Reshaping a nanobody against an Arm DNA-binding domain-containing protein

The target was a bacterial Arm DNA-binding domain-containing protein, and the sequence used may represent just one domain of it.

Target sequence: MPKRTVPLTDIQVRNIKPQQKEIKLFDGGGLFLLVTPAGGKLWRLKYRFDGKDKKLSFGAYPEISLLAARQKRDEARA

The site lay near the start of this chain, where loops, a helix and a strand offered a mixture of hydrophobic, polar and positively charged side chains. The binder was a nanobody, a single antibody variable domain.

Starting binder sequence: QVQLVESGGGLVQAGDSLRLSCAASGRTSDIYTMAWFRQAPGKEREFVAAIRWRSGTTYYADSVRGRFTISKDNAKNTVNLRMNSLKSEDTAIYYCAANTVRYESDEIPEELFEYWGQGTQVTVSS

The predicted pose of the binder on its target:
Amino acid sequence: MPKRTVPLTDIQVRNIKPQQKEIKLFDGGGLFLLVTPAGGKLWRLKYRFDGKDKKLSFGAYPEISLLAARQKRDEARA
Amino acid sequence: QVQLVESGGGLVQAGDSLRLSCAASGRTSDIYTMAWFRQAPGKEREFVAAIRWRSGTTYYADSVRGRFTISKDNAKNTVNLRMNSLKSEDTAIYYCAANTVRYESDEIPEELFEYWGQGTQVTVSS
């Protein structure tokens, strides 16, 4: 990941529209929002464990807010 | 915090070339992508070309691939769009835009771009 990942804003998360293919928006620390073509906005955490890439799902926006997703990221990385 | 100024628009004939420039100032170190969008009369604004600021990776809309070239000048924080073989359907207001959010996509979603220039008119007569 780039050293200068600018954090997402609530407005950006709310306003991003679905595209023809999925898109990942990065908040930093491995947390990203997956925007599906069907319009789903899913929080995921990417990390490495035991030499392998792993992903956790934290649920969907707006049920899981940006702040809540960040808290889940911080807890999982601790 | 980022200001963008376009230049280089004008009236040209079909088949001509034209070069647009966009100068960025302010917190340019936060820029992740610089892009050109355009809006023709009666149509929605559409993506034209983009460049990742650090990697230099470029992206093009299918309608301009092979004819337009996006490039950057890091020393001047400037992005250029060289437009060759212009067609009447290239007539539009061209907007320079910048975003700071890191993302992965085959597409360049307009709504991620926080900073926009005022636009420069390109008119291609047949």

Residues are numbered sequentially along each chain, without an antibody numbering scheme. Every structure here was predicted, and every binding outcome was computed from those structures rather than measured.

In the starting model, nearly all contact came from the binder's third complementarity-determining loop, CDR3. Its R102 and E104 formed backbone-to-backbone hydrogen bonds with F26 and K24 of the target strand. Other parts of CDR3 reached the target's loop at V6 and L8, its helix at Q12, and the stretch from I16 to K21. The starting design served as the best design so far until a variant displaced it.

Swapped into the starting design, T100Q did not appreciably alter predicted binding. The threonine at this CDR3 position rested against target V6, and the longer glutamine did the same. Elsewhere, binder Y103 and P109 lost contact with target I23, binder E104 settled against target K24, and binder R54 approached the similarly charged target K3. The substitution was not kept.

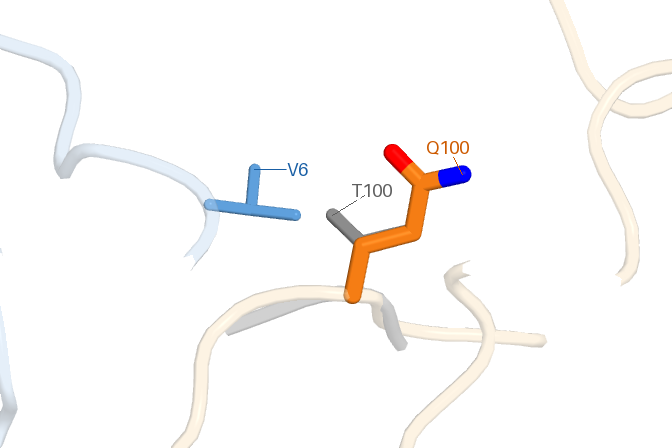
T100Q beside target V6, with the old side chain in gray, the new one in orange and the target in blue. Throughout, dashed lines are the polar contacts of just the one model drawn; the text goes by what most predictions agree on, which may be fewer bonds.

For P109R, the computed verdict was destabilizing for binding. The CDR3 proline had touched target Q19 and I23, whereas arginine retained only Q19. Binder Y103 also left target I23, and binder E107 lost its hold on target Q20, including a hydrogen bond to that residue's backbone. Proline restricts the shape of a chain, so replacing it may have loosened this part of the loop. Proline stayed.

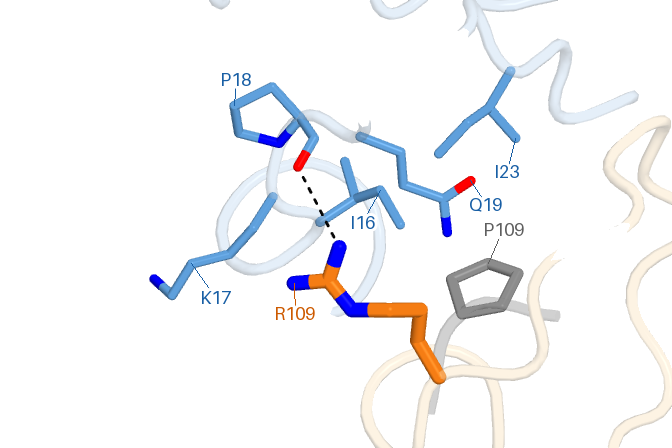
P109R with target I16, K17, P18, Q19 and I23.

Given R102L, binding was expected to be essentially unaltered. Leucine, like arginine, lay against target F26 and made the backbone hydrogen bond to it. A bond between backbones requires no particular side-chain group, which may explain why this CDR3 position could give up its positive charge. With no clear gain, arginine was retained.

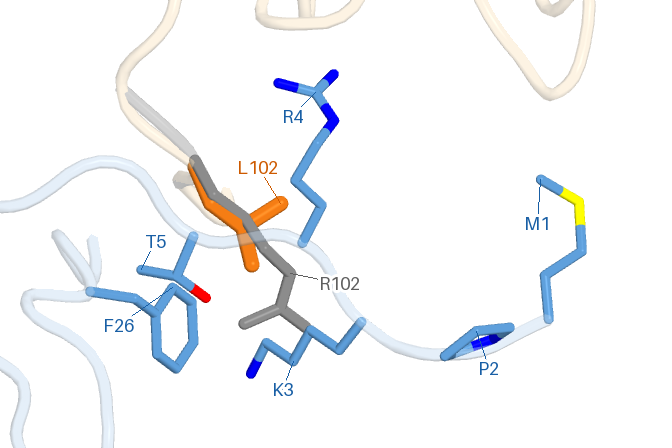
R102L with target F26 and the segment from M1 to T5.

Introducing T100N left predicted binding about where it had been. Asparagine took over threonine's contact with target V6, much as glutamine had. The three polar side chains seemed interchangeable here, perhaps because a valine side chain offers no hydrogen-bonding partner that would distinguish them. The starting design remained the best design so far.

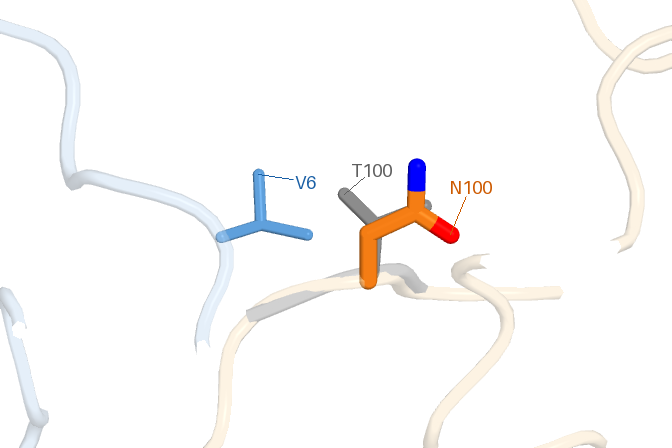
T100N next to target V6.

The E111I variant was judged neutral for predicted binding. This CDR3 glutamate had leaned on target I16 and K17, with hydrogen bonds to the K17 backbone and to Q19. Isoleucine, whose side chain cannot form such bonds, only grazed target N15, I16 and Q19, and binder Y103 came away from target I23 and L25. The contacts did not explain why these losses cost so little. The variant was set aside.

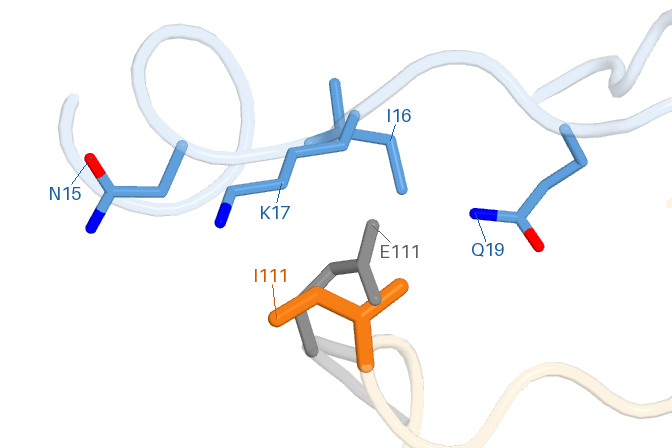
E111I among target N15, I16, K17 and Q19.

With P109N, binding was expected to be greatly diminished. Where proline had sat against target Q19 and I23, the variant could not be placed reliably, so its contacts could not be read. Both arginine and asparagine had now fared worse, consistent with the idea that proline's rigid ring helped shape CDR3. Proline again stayed.

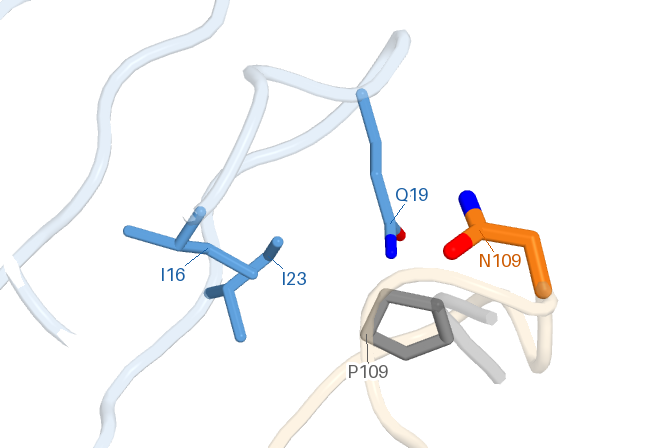
P109N with target I16, Q19 and I23.

Placed in the starting design, E111Q boosted predicted binding. Glutamine preserved the contacts with target I16 and K17 and the hydrogen bond to the K17 backbone, though the bond to target Q19 disappeared and binder E107 withdrew from target Q19 and Q20. Glutamine has glutamate's length but is uncharged and can donate as well as accept hydrogen bonds. That may have suited the target's loop backbone, although the contacts alone did not account for the gain. This variant became the best design so far.

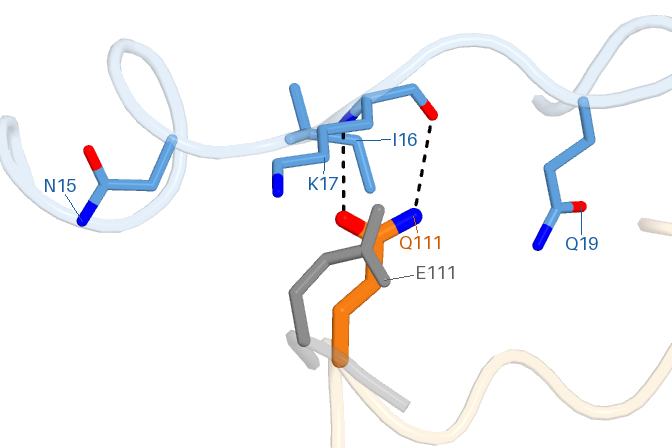
E111Q among target N15, I16, K17 and Q19.

The prediction for L112Y was strongly destabilizing for binding. The CDR3 leucine had nestled against target I16 and L25, a hydrophobic patch spanning loop and strand. Tyrosine still reached I16 but met target I23 in place of L25. Its larger, flat ring and polar tip probably fitted the patch poorly, and leucine was retained.

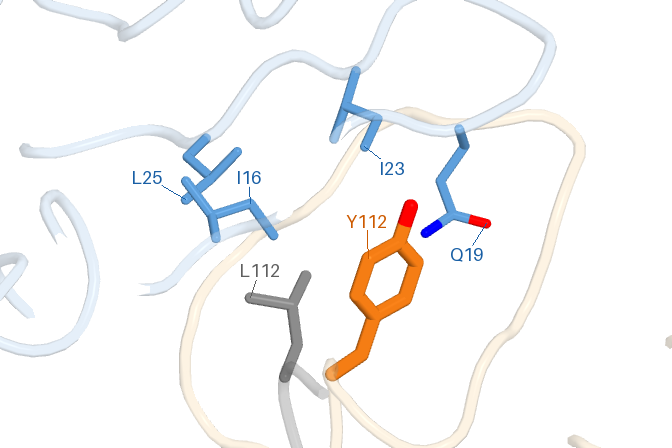
L112Y with target I16, Q19, I23 and L25.

Given Q111D, binding was expected to be diminished. Aspartate reproduced glutamine's contacts with target I16 and K17, including the hydrogen bond to the K17 backbone, so no missing contact explained the decline. Both acidic residues had done less well than glutamine, suggesting that a neutral amide suited this spot better than a negative charge, despite the nearby target lysine. Glutamine stayed.

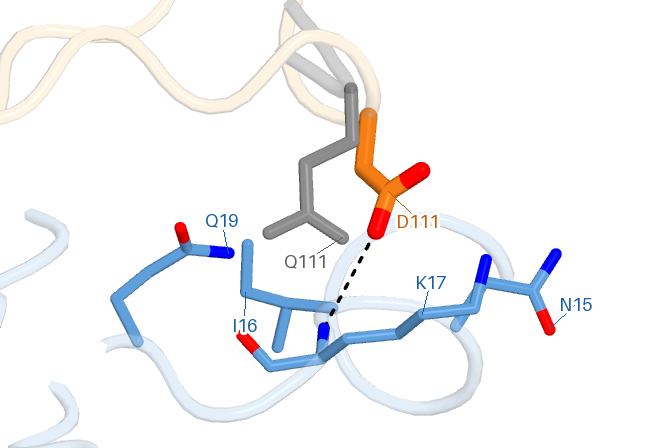
Q111D among target N15, I16, K17 and Q19.

Swapped into the best design so far, V101I strengthened predicted binding. In that design, this CDR3 valine touched target L8 and L25. Isoleucine held on to L8 and traded L25 for Q12 in the target helix, while binder E104 gained contact with target K24. Isoleucine is also branched and hydrophobic but has an extra carbon, which may have filled the space beside target L8 more snugly. V101I was carried forward with E111Q.

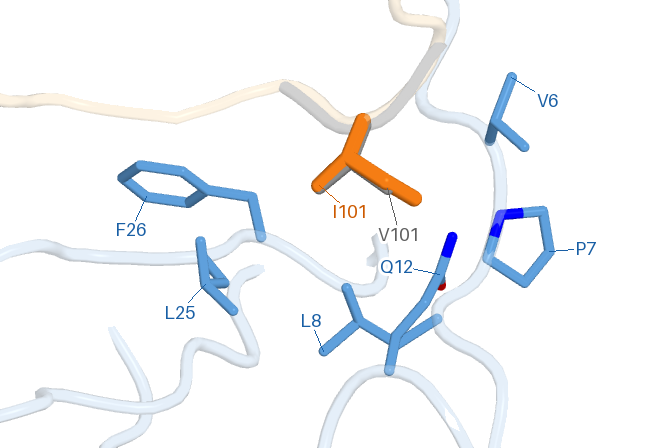
V101I with target V6, P7, L8, Q12, L25 and F26.

For I101Y, the modelled effect on binding was destabilizing. Tyrosine kept isoleucine's contacts with target L8 and Q12 and added L25, but binder L112 lost both target I16 and L25. The ring may have crowded that leucine off the patch, so a modest enlargement suited position 101 better than a large one. A residue can gain contacts at its neighbor's expense. Isoleucine was retained.

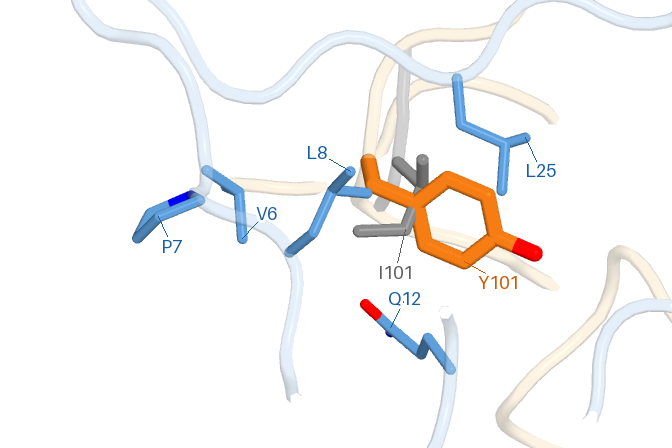
I101Y with target V6, P7, L8, Q12 and L25.

With D106Y, binding was expected to improve. The CDR3 aspartate had touched target K21 and formed a salt bridge with it, a close pairing of opposite charges. Tyrosine gave up the salt bridge but stayed against K21, and no other contacts changed. Lysine carries its charge at the end of a long hydrocarbon stem, and an aromatic ring may have covered that stem well enough to outweigh the lost attraction. D106Y joined E111Q and V101I in the best design so far.

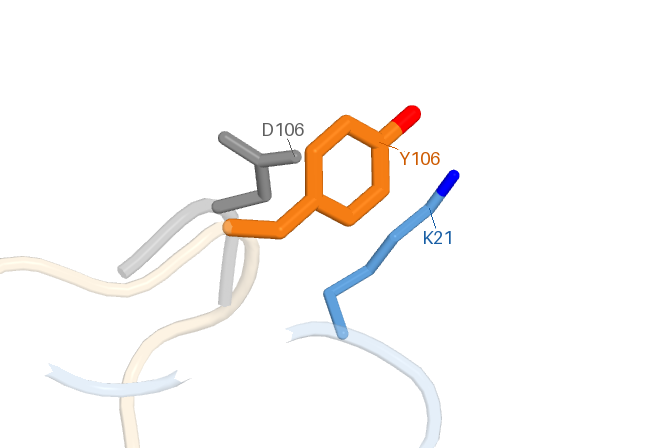
D106Y beside target K21.

Introducing E104D into that design sharply impaired predicted binding. Aspartate maintained this CDR3 position's backbone hydrogen bond with target K24 and its contacts with target K24 and F26, but the salt bridge to K24 was gone. Being a carbon shorter, it probably could not bring the same charge within reach while its backbone stayed paired with the strand. Unlike the salt bridge to target K21, this one appeared hard to spare, and glutamate stayed.

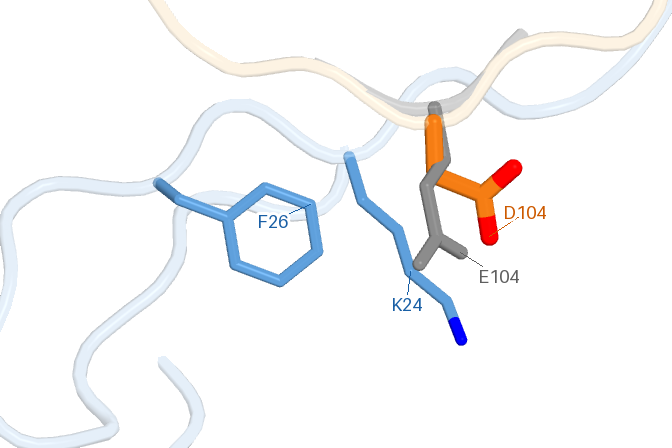
E104D with target K24 and F26.

The computed verdict on L112Q was severely destabilizing for binding. Leucine had covered target I16 and L25, whereas the glutamine variant gave no trustworthy arrangement of the complex. A polar amide would plausibly be a poor partner for those hydrophobic side chains. Together with the tyrosine result, this suggested that both the shape and the nonpolar character of leucine mattered. The substitution was dropped.

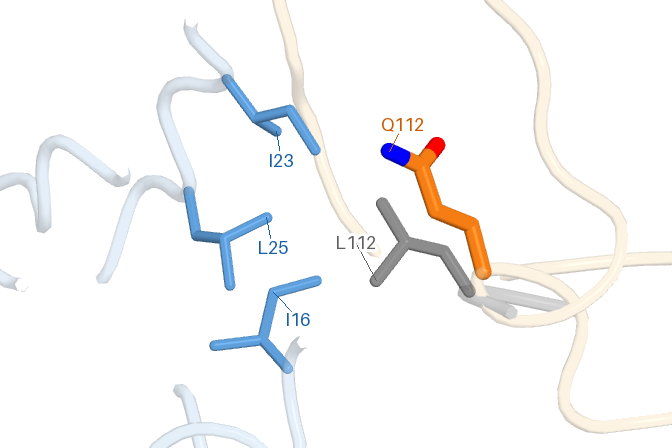
L112Q, overlaid on the earlier design's pose, with target I16, I23 and L25.

Given E104G, binding was expected to be much weaker. Glycine preserved the backbone hydrogen bond with target K24 but, lacking a side chain, lost the salt bridge and the packing against target K24 and F26. Binder L112 also slipped off target I16 and L25, perhaps because the loop became more flexible. As with aspartate, backbone pairing seemed unable to make up for the missing glutamate, which was retained.

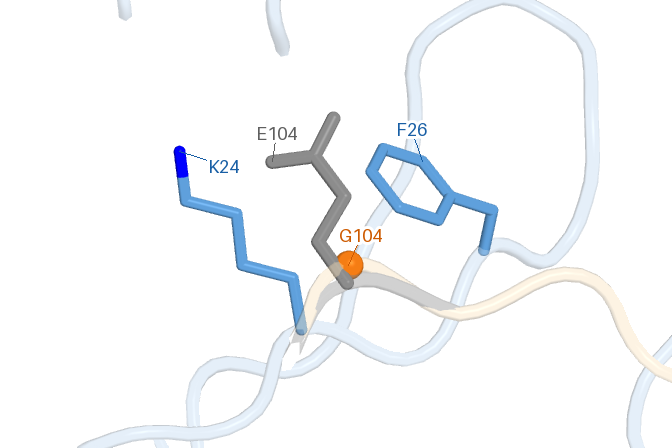
E104G with target K24 and F26.

Placed in the best design so far, S105Q greatly reduced predicted binding. Like the CDR3 serine it replaced, glutamine touched target I23, and it added a hydrogen bond to target Q19. Binder I101 gained contact with target L25, while binder R102 came close to target K3, another positive charge. That repulsion or the extra bulk might have contributed, but the contacts did not readily explain so large a decline. Serine stayed.

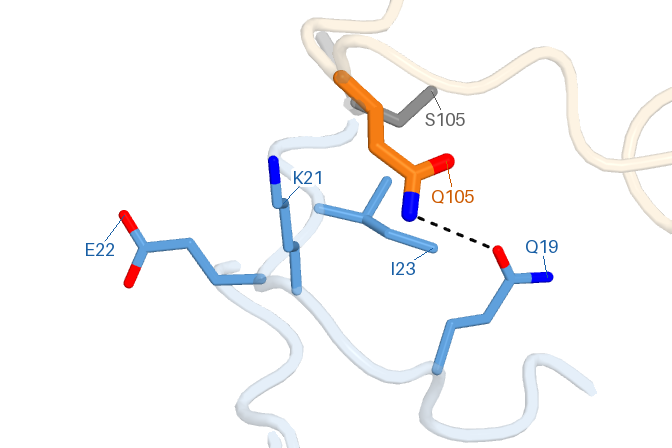
S105Q with target Q19, K21, E22 and I23.

The Q111Y variant was predicted to be destabilizing for binding. Tyrosine kept glutamine's contact with target I16 and its hydrogen bond to the target K17 backbone, and also lay against K17. Farther along the interface, however, binder E104 lost its salt bridge to target K24. The bulky ring may have shifted CDR3 enough to break that pairing, so glutamine was kept.

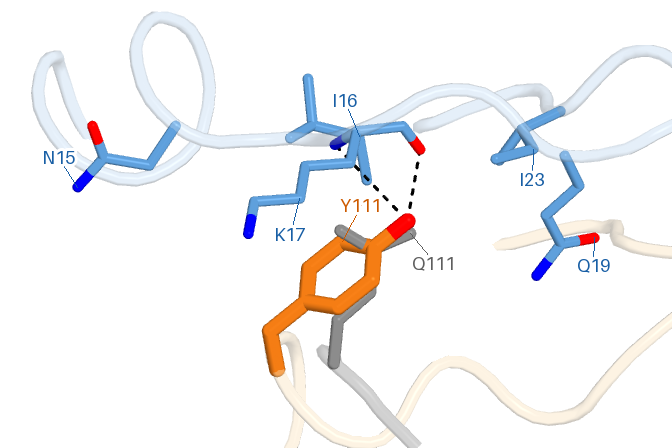
Q111Y among target N15, I16, K17, Q19 and I23.

With R54Q, binding was expected to be about the same. This position lay in the binder's second complementarity-determining loop, CDR2, where neither arginine nor glutamine touched the target consistently. Binder E114 gained a hydrogen bond to target Q12, but removing a positive charge from the edge of the interface brought no clear benefit. The substitution was not carried forward.

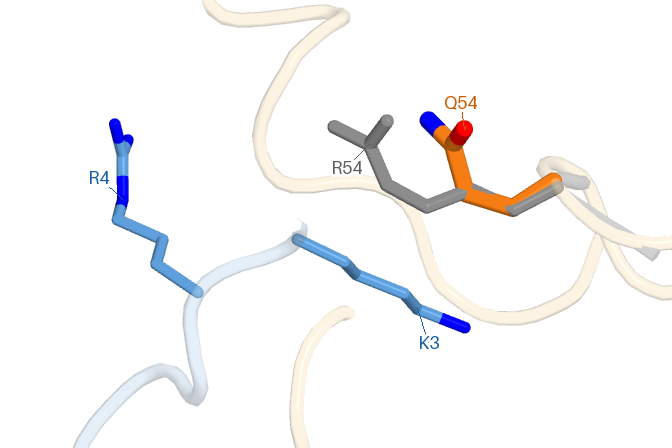
R54Q with target K3 and R4.

Swapped into the best design so far, R102Y impaired predicted binding. Tyrosine made the same backbone hydrogen bond and contact with target F26 as arginine. Yet binder E104 no longer packed against target K24, and binder L112 left target I16 and L25. Since leucine had been tolerated at position 102 in the starting design, the rigid ring was a likelier cause than the lost charge. Arginine stayed.

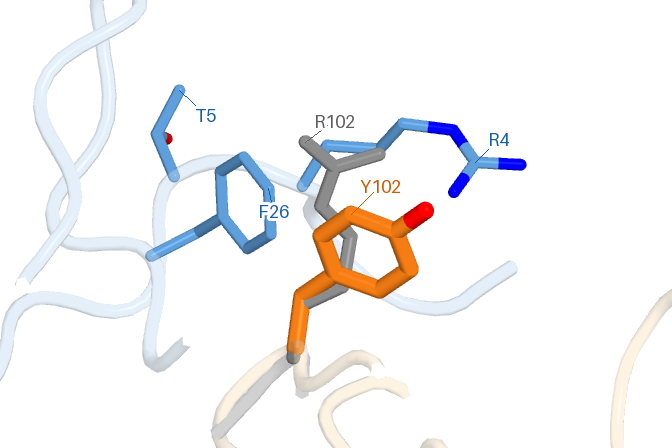
R102Y with target R4, T5 and F26.

The best design overall carried V101I, D106Y and E111Q, all in CDR3. Its predicted binding was far better than that of the starting design, and its interface was modelled with confidence.

Final binder sequence: QVQLVESGGGLVQAGDSLRLSCAASGRTSDIYTMAWFRQAPGKEREFVAAIRWRSGTTYYADSVRGRFTISKDNAKNTVNLRMNSLKSEDTAIYYCAANTIRYESYEIPEQLFEYWGQGTQVTVSS

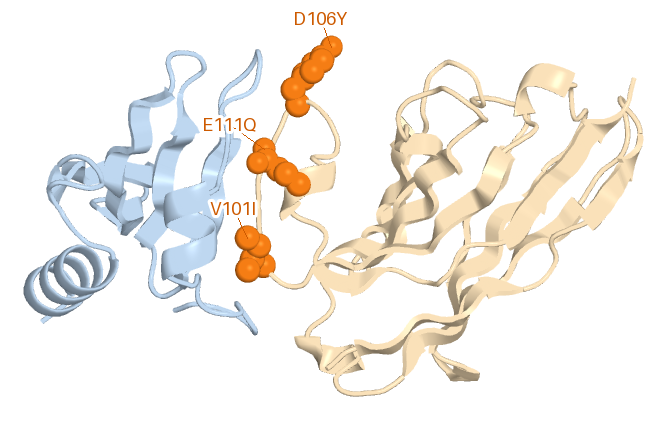
The whole final complex, with the target in pale blue, the binder in pale orange and the side chains changed by V101I, D106Y and E111Q as orange spheres.

Taken together, the predictions favored a CDR3 that paired its backbone with the target strand, through binder positions 102 and 104 opposite target F26 and K24. Position 104 called for glutamate, apparently for its reach to the charge of target K24, and fared badly when shortened. Position 102 accepted arginine or leucine but did worse with tyrosine. Beside the strand, the predictions favored branched hydrophobic side chains: leucine at binder 112 against target I16 and L25, and isoleucine at binder 101 against target L8 and Q12.

Around this core, the preferred binder residues were glutamine at 111 by the target K17 backbone, tyrosine at 106 against target K21, a small serine at 105 against target I23, and proline at 109, probably for loop shape. In CDR1, binder S29 hydrogen-bonded to target R4 and binder D30 touched target V6, though neither was varied. Binder positions 54 and 100 were indifferent to the substitutions tried. The choices to avoid, by these predictions, were tyrosine at 101, 102, 111 or 112, glutamine at 105 or 112, an acidic residue at 111, and giving up E104 or P109. A new local contact was seldom worth having if the binder lost its salt bridge to target K24 or its leucine's hold on target I16 and L25.